The target, a VRR-NUC domain-containing protein from Listeria: MKENDIENYLIREVKKRKGVCLKWVSPGNSGVPDRIVMNQKADFFIELKKPGEEPSPLQKFWIRKLTDLNKLVFVIDSKEGVDVFIRDVFSR

The starting binder, an antibody Fv: VH: EVQLVQSGAEVKKPGSSVKVSCKASGYTFTYDYMHWVRQAPGQGLEWIGEIDISDGDTNYNQKFKDRATLTVDKSTSTAYMELSSLRSEDTAVYYCARGRSGITIIYPAAIWGQGTLVTVSS VL: DIQMTQSPSSVSASVGDRVTITCKASQGVSLLLAWYQQKPGKSPKLLIYAGFIRASGVPSRFSDSGSGTDFTLTISSLQPEDFATYFCQQYSSGTITFGGGTKVEIK

The two are predicted to dock like this:
Amino acid sequence: MKENDIENYLIREVKKRKGVCLKWVSPGNSGVPDRIVMNQKADFFIELKKPGEEPSPLQKFWIRKLTDLNKLVFVIDSKEGVDVFIRDVFSR
Amino acid sequence: EVQLVQSGAEVKKPGSSVKVSCKASGYTFTYDYMHWVRQAPGQGLEWIGEIDISDGDTNYNQKFKDRATLTVDKSTSTAYMELSSLRSEDTAVYYCARGRSGITIIYPAAIWGQGTLVTVSS
Amino acid sequence: DIQMTQSPSSVSASVGDRVTITCKASQGVSLLLAWYQQKPGKSPKLLIYAGFIRASGVPSRFSDSGSGTDFTLTISSLQPEDFATYFCQQYSSGTITFGGGTKVEIK
């Protein structure tokens, strides 16, 4: 449930900045990042975790794979992490 | 405040090894990547490798693969870089570096240690 | 290996000047480029990553343009604290290489 709070915060903060924050579901491919955030500049893959929790081995596989494909991938485990991401990505 | 504090300067003879430590404070080691980068005097930056703090998995620059060993001790929040078979051209400042507090990205590094001078001379 | 060619190697400039530094990659790196500032005796400081994202706390006079192979860092109005060496870094395809650096000196 605490992960859900962080996810809802991310969705709200992205919406405030007129971005898109969509759930990513890939049938048959467990462990893909939870969300794709989009703005006019780029697409961002977001893995959300409870505070202090590590990605599973399958989630790490996807994080590394997507990063090696030159995708922008972020792991966020707090509301403070969401604030950092939003400031970096949506700041002018 | 997140900080990386490195061990002190070292003077080494050719053929020996050095082990530089990098202690994190202001956060608990969880899922993150620690990078090691060196800078020879008057030269640019050279990436040595990275380590996944959560499981110890490493990725090395091919130039250093046979001589560098990256490790972590999660209980002390300390990362280590060992370089063996030292030569005079290994004289450099060695940095540890990681991503930003609160989010993890594999690259690039936002938080840097203060650097450790390693001098290799006969 | 992706090689990064940075130019110029040095530039002399006055406070208020517009300074432009370029990096050219030997192959495409997409948006996976970062810029660092380094003052003598200090660790590098991240300025810009992902080809456009200014790190928090970095003044708006620092900007980046380009994609693929050709990238430019611009300081729109040089300040006294901006005299430093600047490095680009590519992080495409699981590899990391740095440019040779550009030293910005006071004239």

At the site, heavy-chain CDR-H2 pairs acidic side chains with target Lys60 and Arg64, while CDR-H3 lies along the target strand bearing Phe74 and Val75 and reaches the neighbouring helices. The light chain covers target Phe44, Asn70, Leu72 and Asp88.

Every structure and binding outcome here comes from computation, not experiment. Numbering runs sequentially along each chain, and each step mutates the incumbent, the best design so far.

Step 1 combines light-chain Val29Ile and Leu32Gln in CDR-L1. The valine has no stable target contact, and the leucine rests against target Asn70. The pair is predicted to make the binder more potent and is carried forward. The glutamine adds a hydrogen bond to the Asn70 backbone, which leucine's side chain cannot make, and the isoleucine grazes the same residue. Neither mutation is isolated.

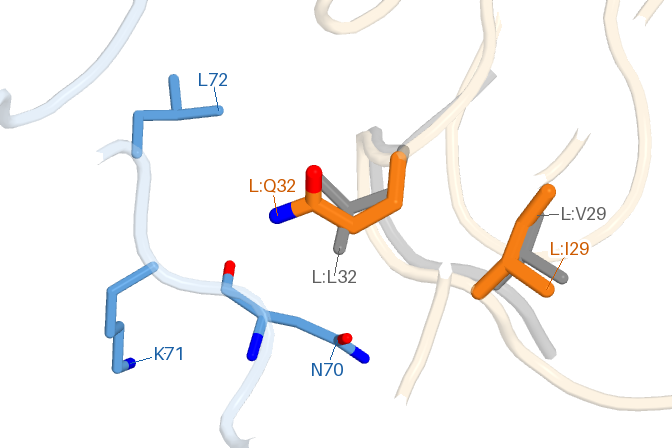
Light-chain Val29Ile and Leu32Gln beside target Asn70, Lys71 and Leu72, with old side chains gray, new ones orange and target residues blue. Dashes in these pictures mark polar contacts in a single prediction; only those that persist from model to model count as bonds in the text.

Step 2, heavy-chain Ser54Asn, replaces a CDR-H2 serine that hydrogen-bonds to target Lys60. Predicted affinity goes down, so serine stays. Asparagine bonds to target Glu54 instead, and light-chain Ser93 loses its bond to target Asn70. The small hydroxyl probably suits the lysine better.

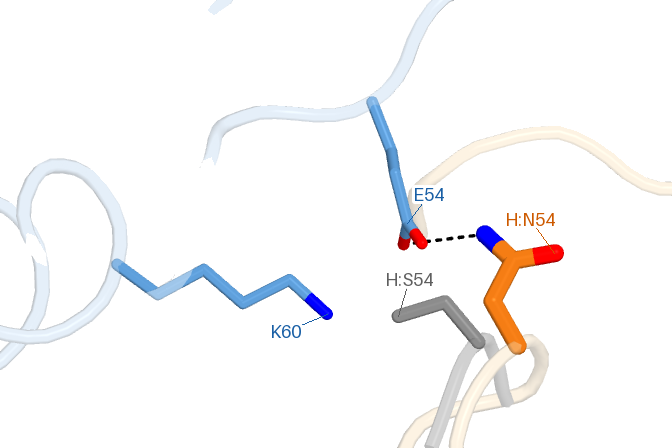
Heavy-chain Ser54Asn with target Glu54 and Lys60.

Step 3 pairs heavy-chain Phe29Ser in CDR-H1 with Ile106Pro in CDR-H3. The phenylalanine makes no lasting contact, while the isoleucine packs against target Arg64 and Thr67. Modelled binding is left about as it is, and neither is kept. Serine bonds to target Asp77, but proline keeps only Thr67, and heavy-chain Tyr107 loses its bond to Arg64. Gains and losses may cancel.

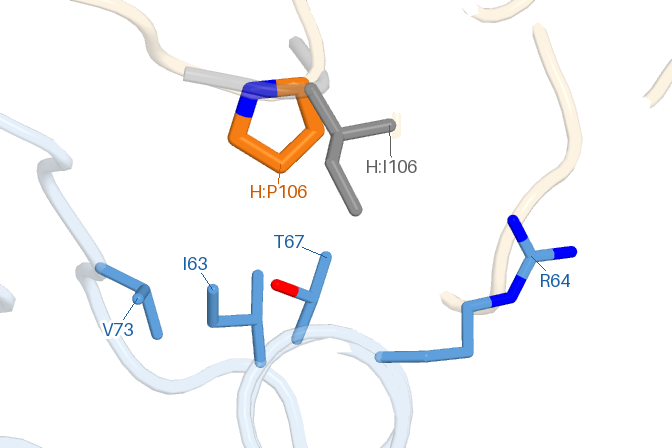
Heavy-chain Ile106Pro with target Ile63, Arg64, Thr67 and Val73.

Step 4, light-chain Ile29His, changes the residue that grazes target Asn70. It would seem to leave predicted affinity higher, and histidine joins the incumbent. The ring packs against Asn70, light-chain Gln32 bonds to the backbone of target Thr67, and heavy-chain Ile106 reaches target Ile63, although heavy-chain Tyr107 loses contacts. The benefit may lie in this wider resettling.

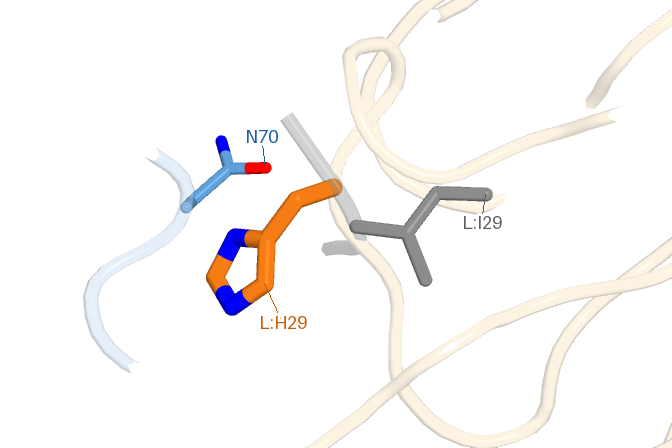
Light-chain Ile29His with target Asn70.

Step 5 tries heavy-chain Ile106Pro alone, where isoleucine now touches target Ile63, Arg64 and Thr67. Modelling suggests the binder retains its affinity, and the incumbent stands. Proline only brushes the target, but new contacts from light-chain Ser30 and Leu31 to target Asn70 may compensate.

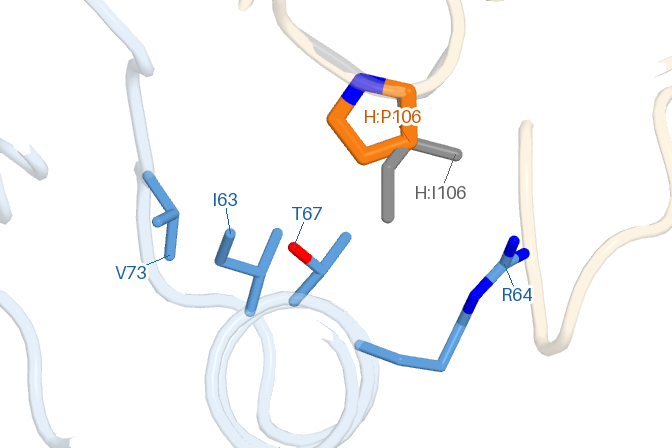
Heavy-chain Ile106Pro beside target Ile63, Arg64, Thr67 and Val73.

Step 6, heavy-chain Arg100Lys, alters a CDR-H3 arginine that lies against target Val84 and forms a salt bridge with target Asp88. The binder is expected to be about equally potent, so arginine stays. Lysine gives up Val84 and approaches the like charge of target Arg87, but preserves the bridge, which seems sufficient.

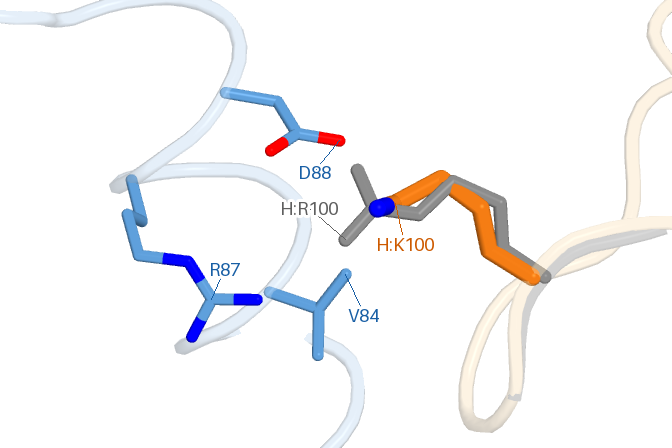
Heavy-chain Arg100Lys with target Val84, Arg87 and Asp88.

Step 7 combines heavy-chain Tyr31Phe with light-chain His29Thr. The CDR-H1 tyrosine covers target Glu54, Pro55, Lys60 and Val75, and the histidine touches target Asn70. Predicted affinity is flat, and neither is adopted. Phenylalanine keeps the same packing, suggesting the hydroxyl is dispensable. Threonine lets go of Asn70 at no evident net cost.

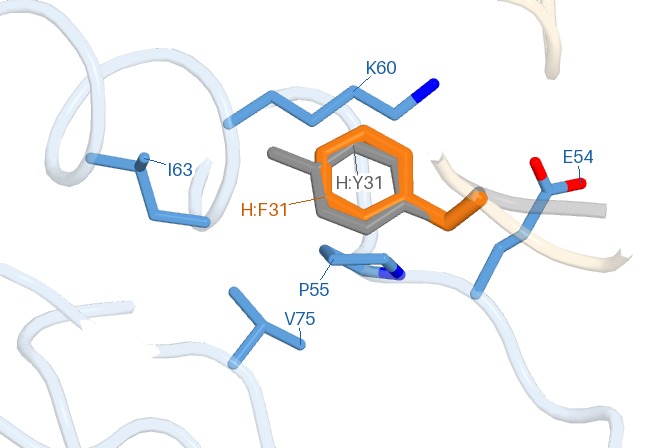
Heavy-chain Tyr31Phe with target Glu54, Pro55, Lys60 and Val75.

Step 8 makes light-chain Tyr49Ser and Tyr91Phe. The first tyrosine, in the framework, packs against target Phe74 and Asp88 and hydrogen-bonds to the latter. The second, in CDR-L3, bonds to target Arg64 and Asp68 and touches Thr67. Together the mutations weaken modelled binding and are dropped. Neither replacement holds a stable target contact, so the lost ring, the lost hydroxyls or both could be responsible.

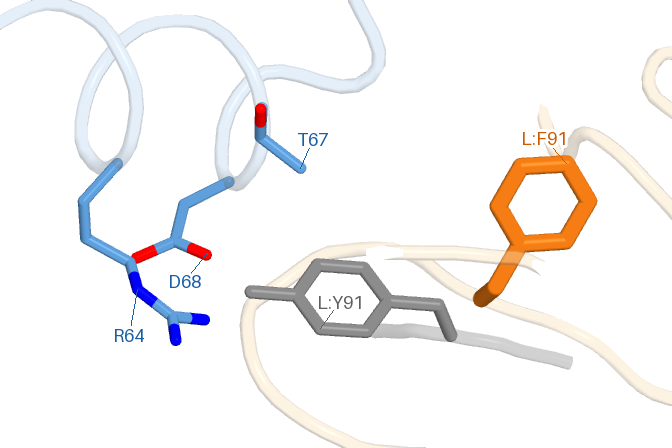
Light-chain Tyr91Phe with target Arg64, Thr67 and Asp68.

Step 9, heavy-chain Arg100Tyr, returns to the arginine on target Val84 and Asp88. Predicted affinity would seem to stay where it is, as does the incumbent. Tyrosine loses the salt bridge but still covers Val84, so positive charge appears optional when packing remains.

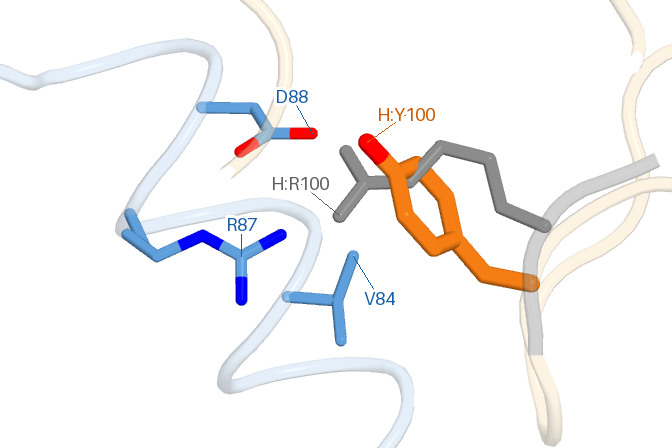
Heavy-chain Arg100Tyr with target Val84, Arg87 and Asp88.

Step 10, light-chain Leu31Arg, replaces a CDR-L1 leucine resting on target Leu72. In the model the binder holds its affinity, and leucine stays. Arginine touches both Leu72 and target Asn70 but forms no salt bridge. Its aliphatic stem probably just stands in for leucine.

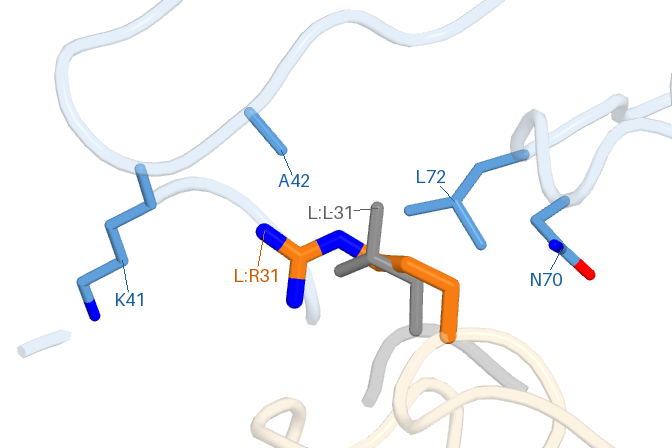
Light-chain Leu31Arg with target Lys41, Ala42, Asn70 and Leu72.

Step 11 joins heavy-chain Arg100Gly, at the contact with target Val84 and Asp88, to light-chain His29Phe, at target Asn70. The pair is predicted to render the binder far less potent and is discarded. Neither new residue engages the target, and light-chain Tyr91 loses its bond to target Arg64. Unlike lysine or tyrosine, glycine keeps none of arginine's contacts and may loosen the loop, though phenylalanine could share the blame.

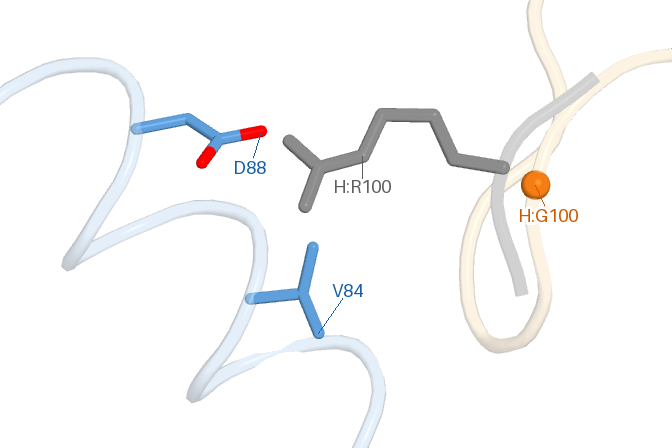
Heavy-chain Arg100Gly with target Val84 and Asp88.

Step 12, heavy-chain Ile106Met, revisits the contact with target Ile63, Arg64 and Thr67. Computed affinity is level, so isoleucine remains. Methionine touches the same residues, suggesting that this helix face accepts a flexible hydrophobic chain as readily as a branched one.

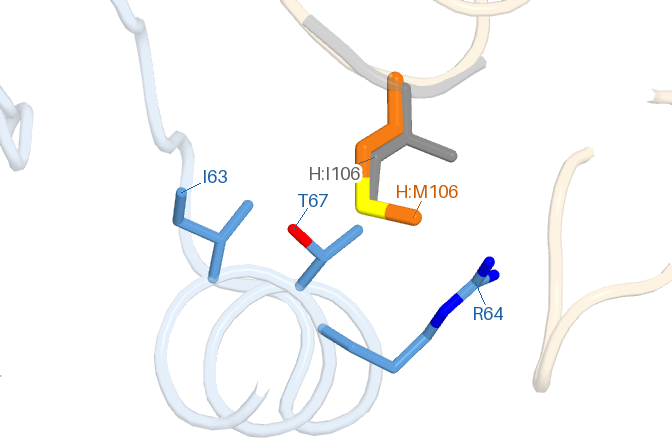
Heavy-chain Ile106Met with target Ile63, Arg64 and Thr67.

Step 13 pairs heavy-chain Ile106Leu, on that same helix face, with light-chain Ser56Asp, whose CDR-L2 serine skims target Arg87 and Asp88. Predicted binding is essentially unchanged, and neither is kept. Leucine preserves the packing, while aspartate gains a salt bridge to Arg87 and a backbone hydrogen bond to Asp88. The contacts do not explain why no gain follows.

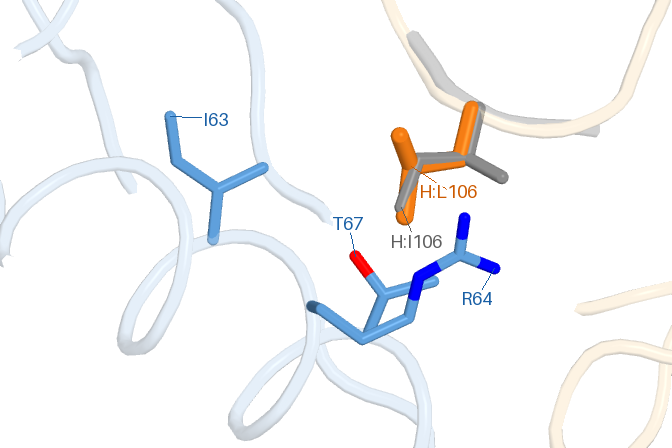
Heavy-chain Ile106Leu with target Ile63, Arg64 and Thr67.

Step 14, heavy-chain Tyr31Asn, replaces the ring over target Glu54, Pro55, Lys60 and Val75. It appears to leave computed affinity lower, so tyrosine stays. Asparagine bonds to the backbone of target Glu53 but packs only against Glu54, and heavy-chain Thr30 leaves target Gly52. The new bond probably cannot repay the lost surface.

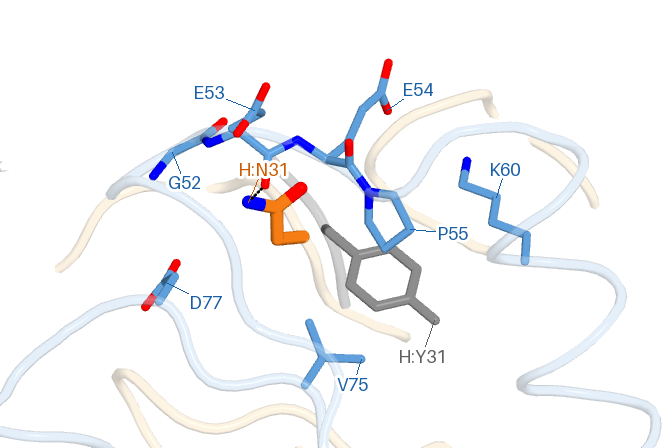
Heavy-chain Tyr31Asn with target Glu53, Glu54, Pro55, Lys60 and Val75.

Step 15, heavy-chain Tyr31Arg, replaces the same ring on the same patch. Modelling suggests that affinity is retained, and the incumbent is unchanged. Arginine also bonds to the backbone of target Glu53, but still covers target Glu54, Pro55 and Val75 and forms a salt bridge with Asp77. Its reach and charge plausibly supply what asparagine lacks.

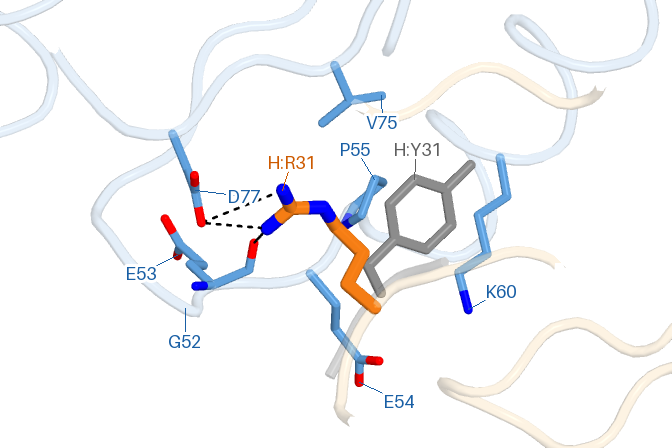
Heavy-chain Tyr31Arg with target Glu53, Glu54, Pro55, Val75 and Asp77.

Step 16 tries heavy-chain Phe29Ser alone, where phenylalanine has no lasting target contact. The mutation is predicted to make the binder more potent and is carried forward. Serine hydrogen-bonds to target Asp77, a likely source of the gain. That bond also forms in step 3 without net benefit, perhaps because of the accompanying proline or the different residue at light-chain position 29.

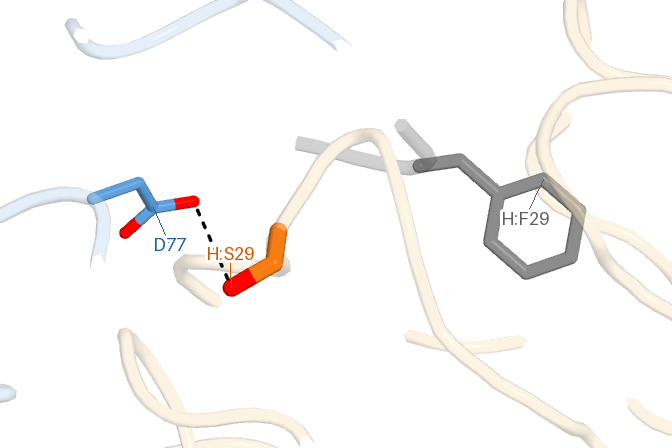
Heavy-chain Phe29Ser with target Asp77, the old binder superimposed on the new pose.

Step 17 combines heavy-chain Tyr31Phe, over target Glu54, Pro55, Lys60 and Val75, with light-chain Tyr91Phe, at target Arg64, Thr67 and Asp68. Predicted affinity goes down, and both tyrosines stay. Both new rings keep their packing, but the hydrogen bonds to Arg64 and Asp68 vanish. Read with steps 7 and 8, this implicates the light-chain hydroxyl without isolating it.

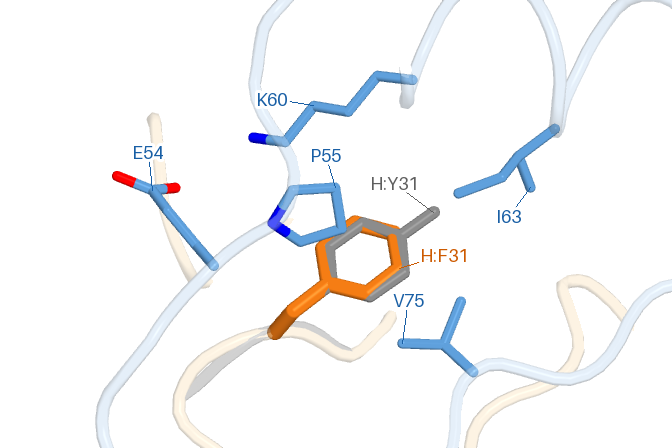
Heavy-chain Tyr31Phe beside target Glu54, Pro55, Lys60 and Val75.

The best design overall carries heavy-chain Phe29Ser and light-chain Val29His and Leu32Gln. Its interface is modelled with confidence, and it is predicted to bind far better than the start.

Its sequence: VH: EVQLVQSGAEVKKPGSSVKVSCKASGYTSTYDYMHWVRQAPGQGLEWIGEIDISDGDTNYNQKFKDRATLTVDKSTSTAYMELSSLRSEDTAVYYCARGRSGITIIYPAAIWGQGTLVTVSS VL: DIQMTQSPSSVSASVGDRVTITCKASQGHSLQLAWYQQKPGKSPKLLIYAGFIRASGVPSRFSDSGSGTDFTLTISSLQPEDFATYFCQQYSSGTITFGGGTKVEIK

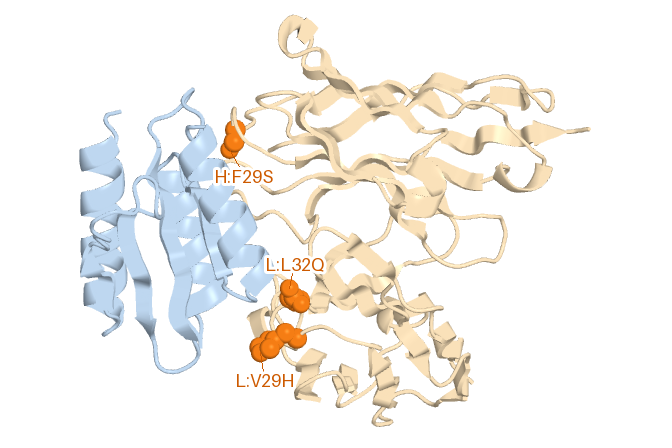
The final complex, with the target pale blue, the binder pale orange and side chains that differ from the start as orange spheres.

For this target, the predictions favor a hydrophobic core edged with well-placed polar groups. Heavy-chain Ile103 and Ile105 cover target Phe74, heavy-chain Thr104 pairs backbones with target Val75, and light-chain Phe52 meets target Phe44 and Leu72. Heavy-chain Glu50, Asp52 and Asp55 answer target Arg64 and Lys60. These binder positions go unmutated, so their importance is inferred from contacts alone.

Around them, the predictions favor serine at heavy-chain 29 and 54, facing target Asp77 and Lys60, along with light-chain His29 and Gln32 at target Asn70 and tyrosine at light-chain 49 and 91. Heavy-chain 31 prefers a large side chain, heavy-chain 100 one that reaches target Val84 or Asp88, and heavy-chain 106 accepts several nonpolar shapes. The predictions argue against asparagine at heavy-chain 31 or 54 and, from paired mutations only, against glycine at heavy-chain 100, phenylalanine at light-chain 29 or 91, and serine at light-chain 49.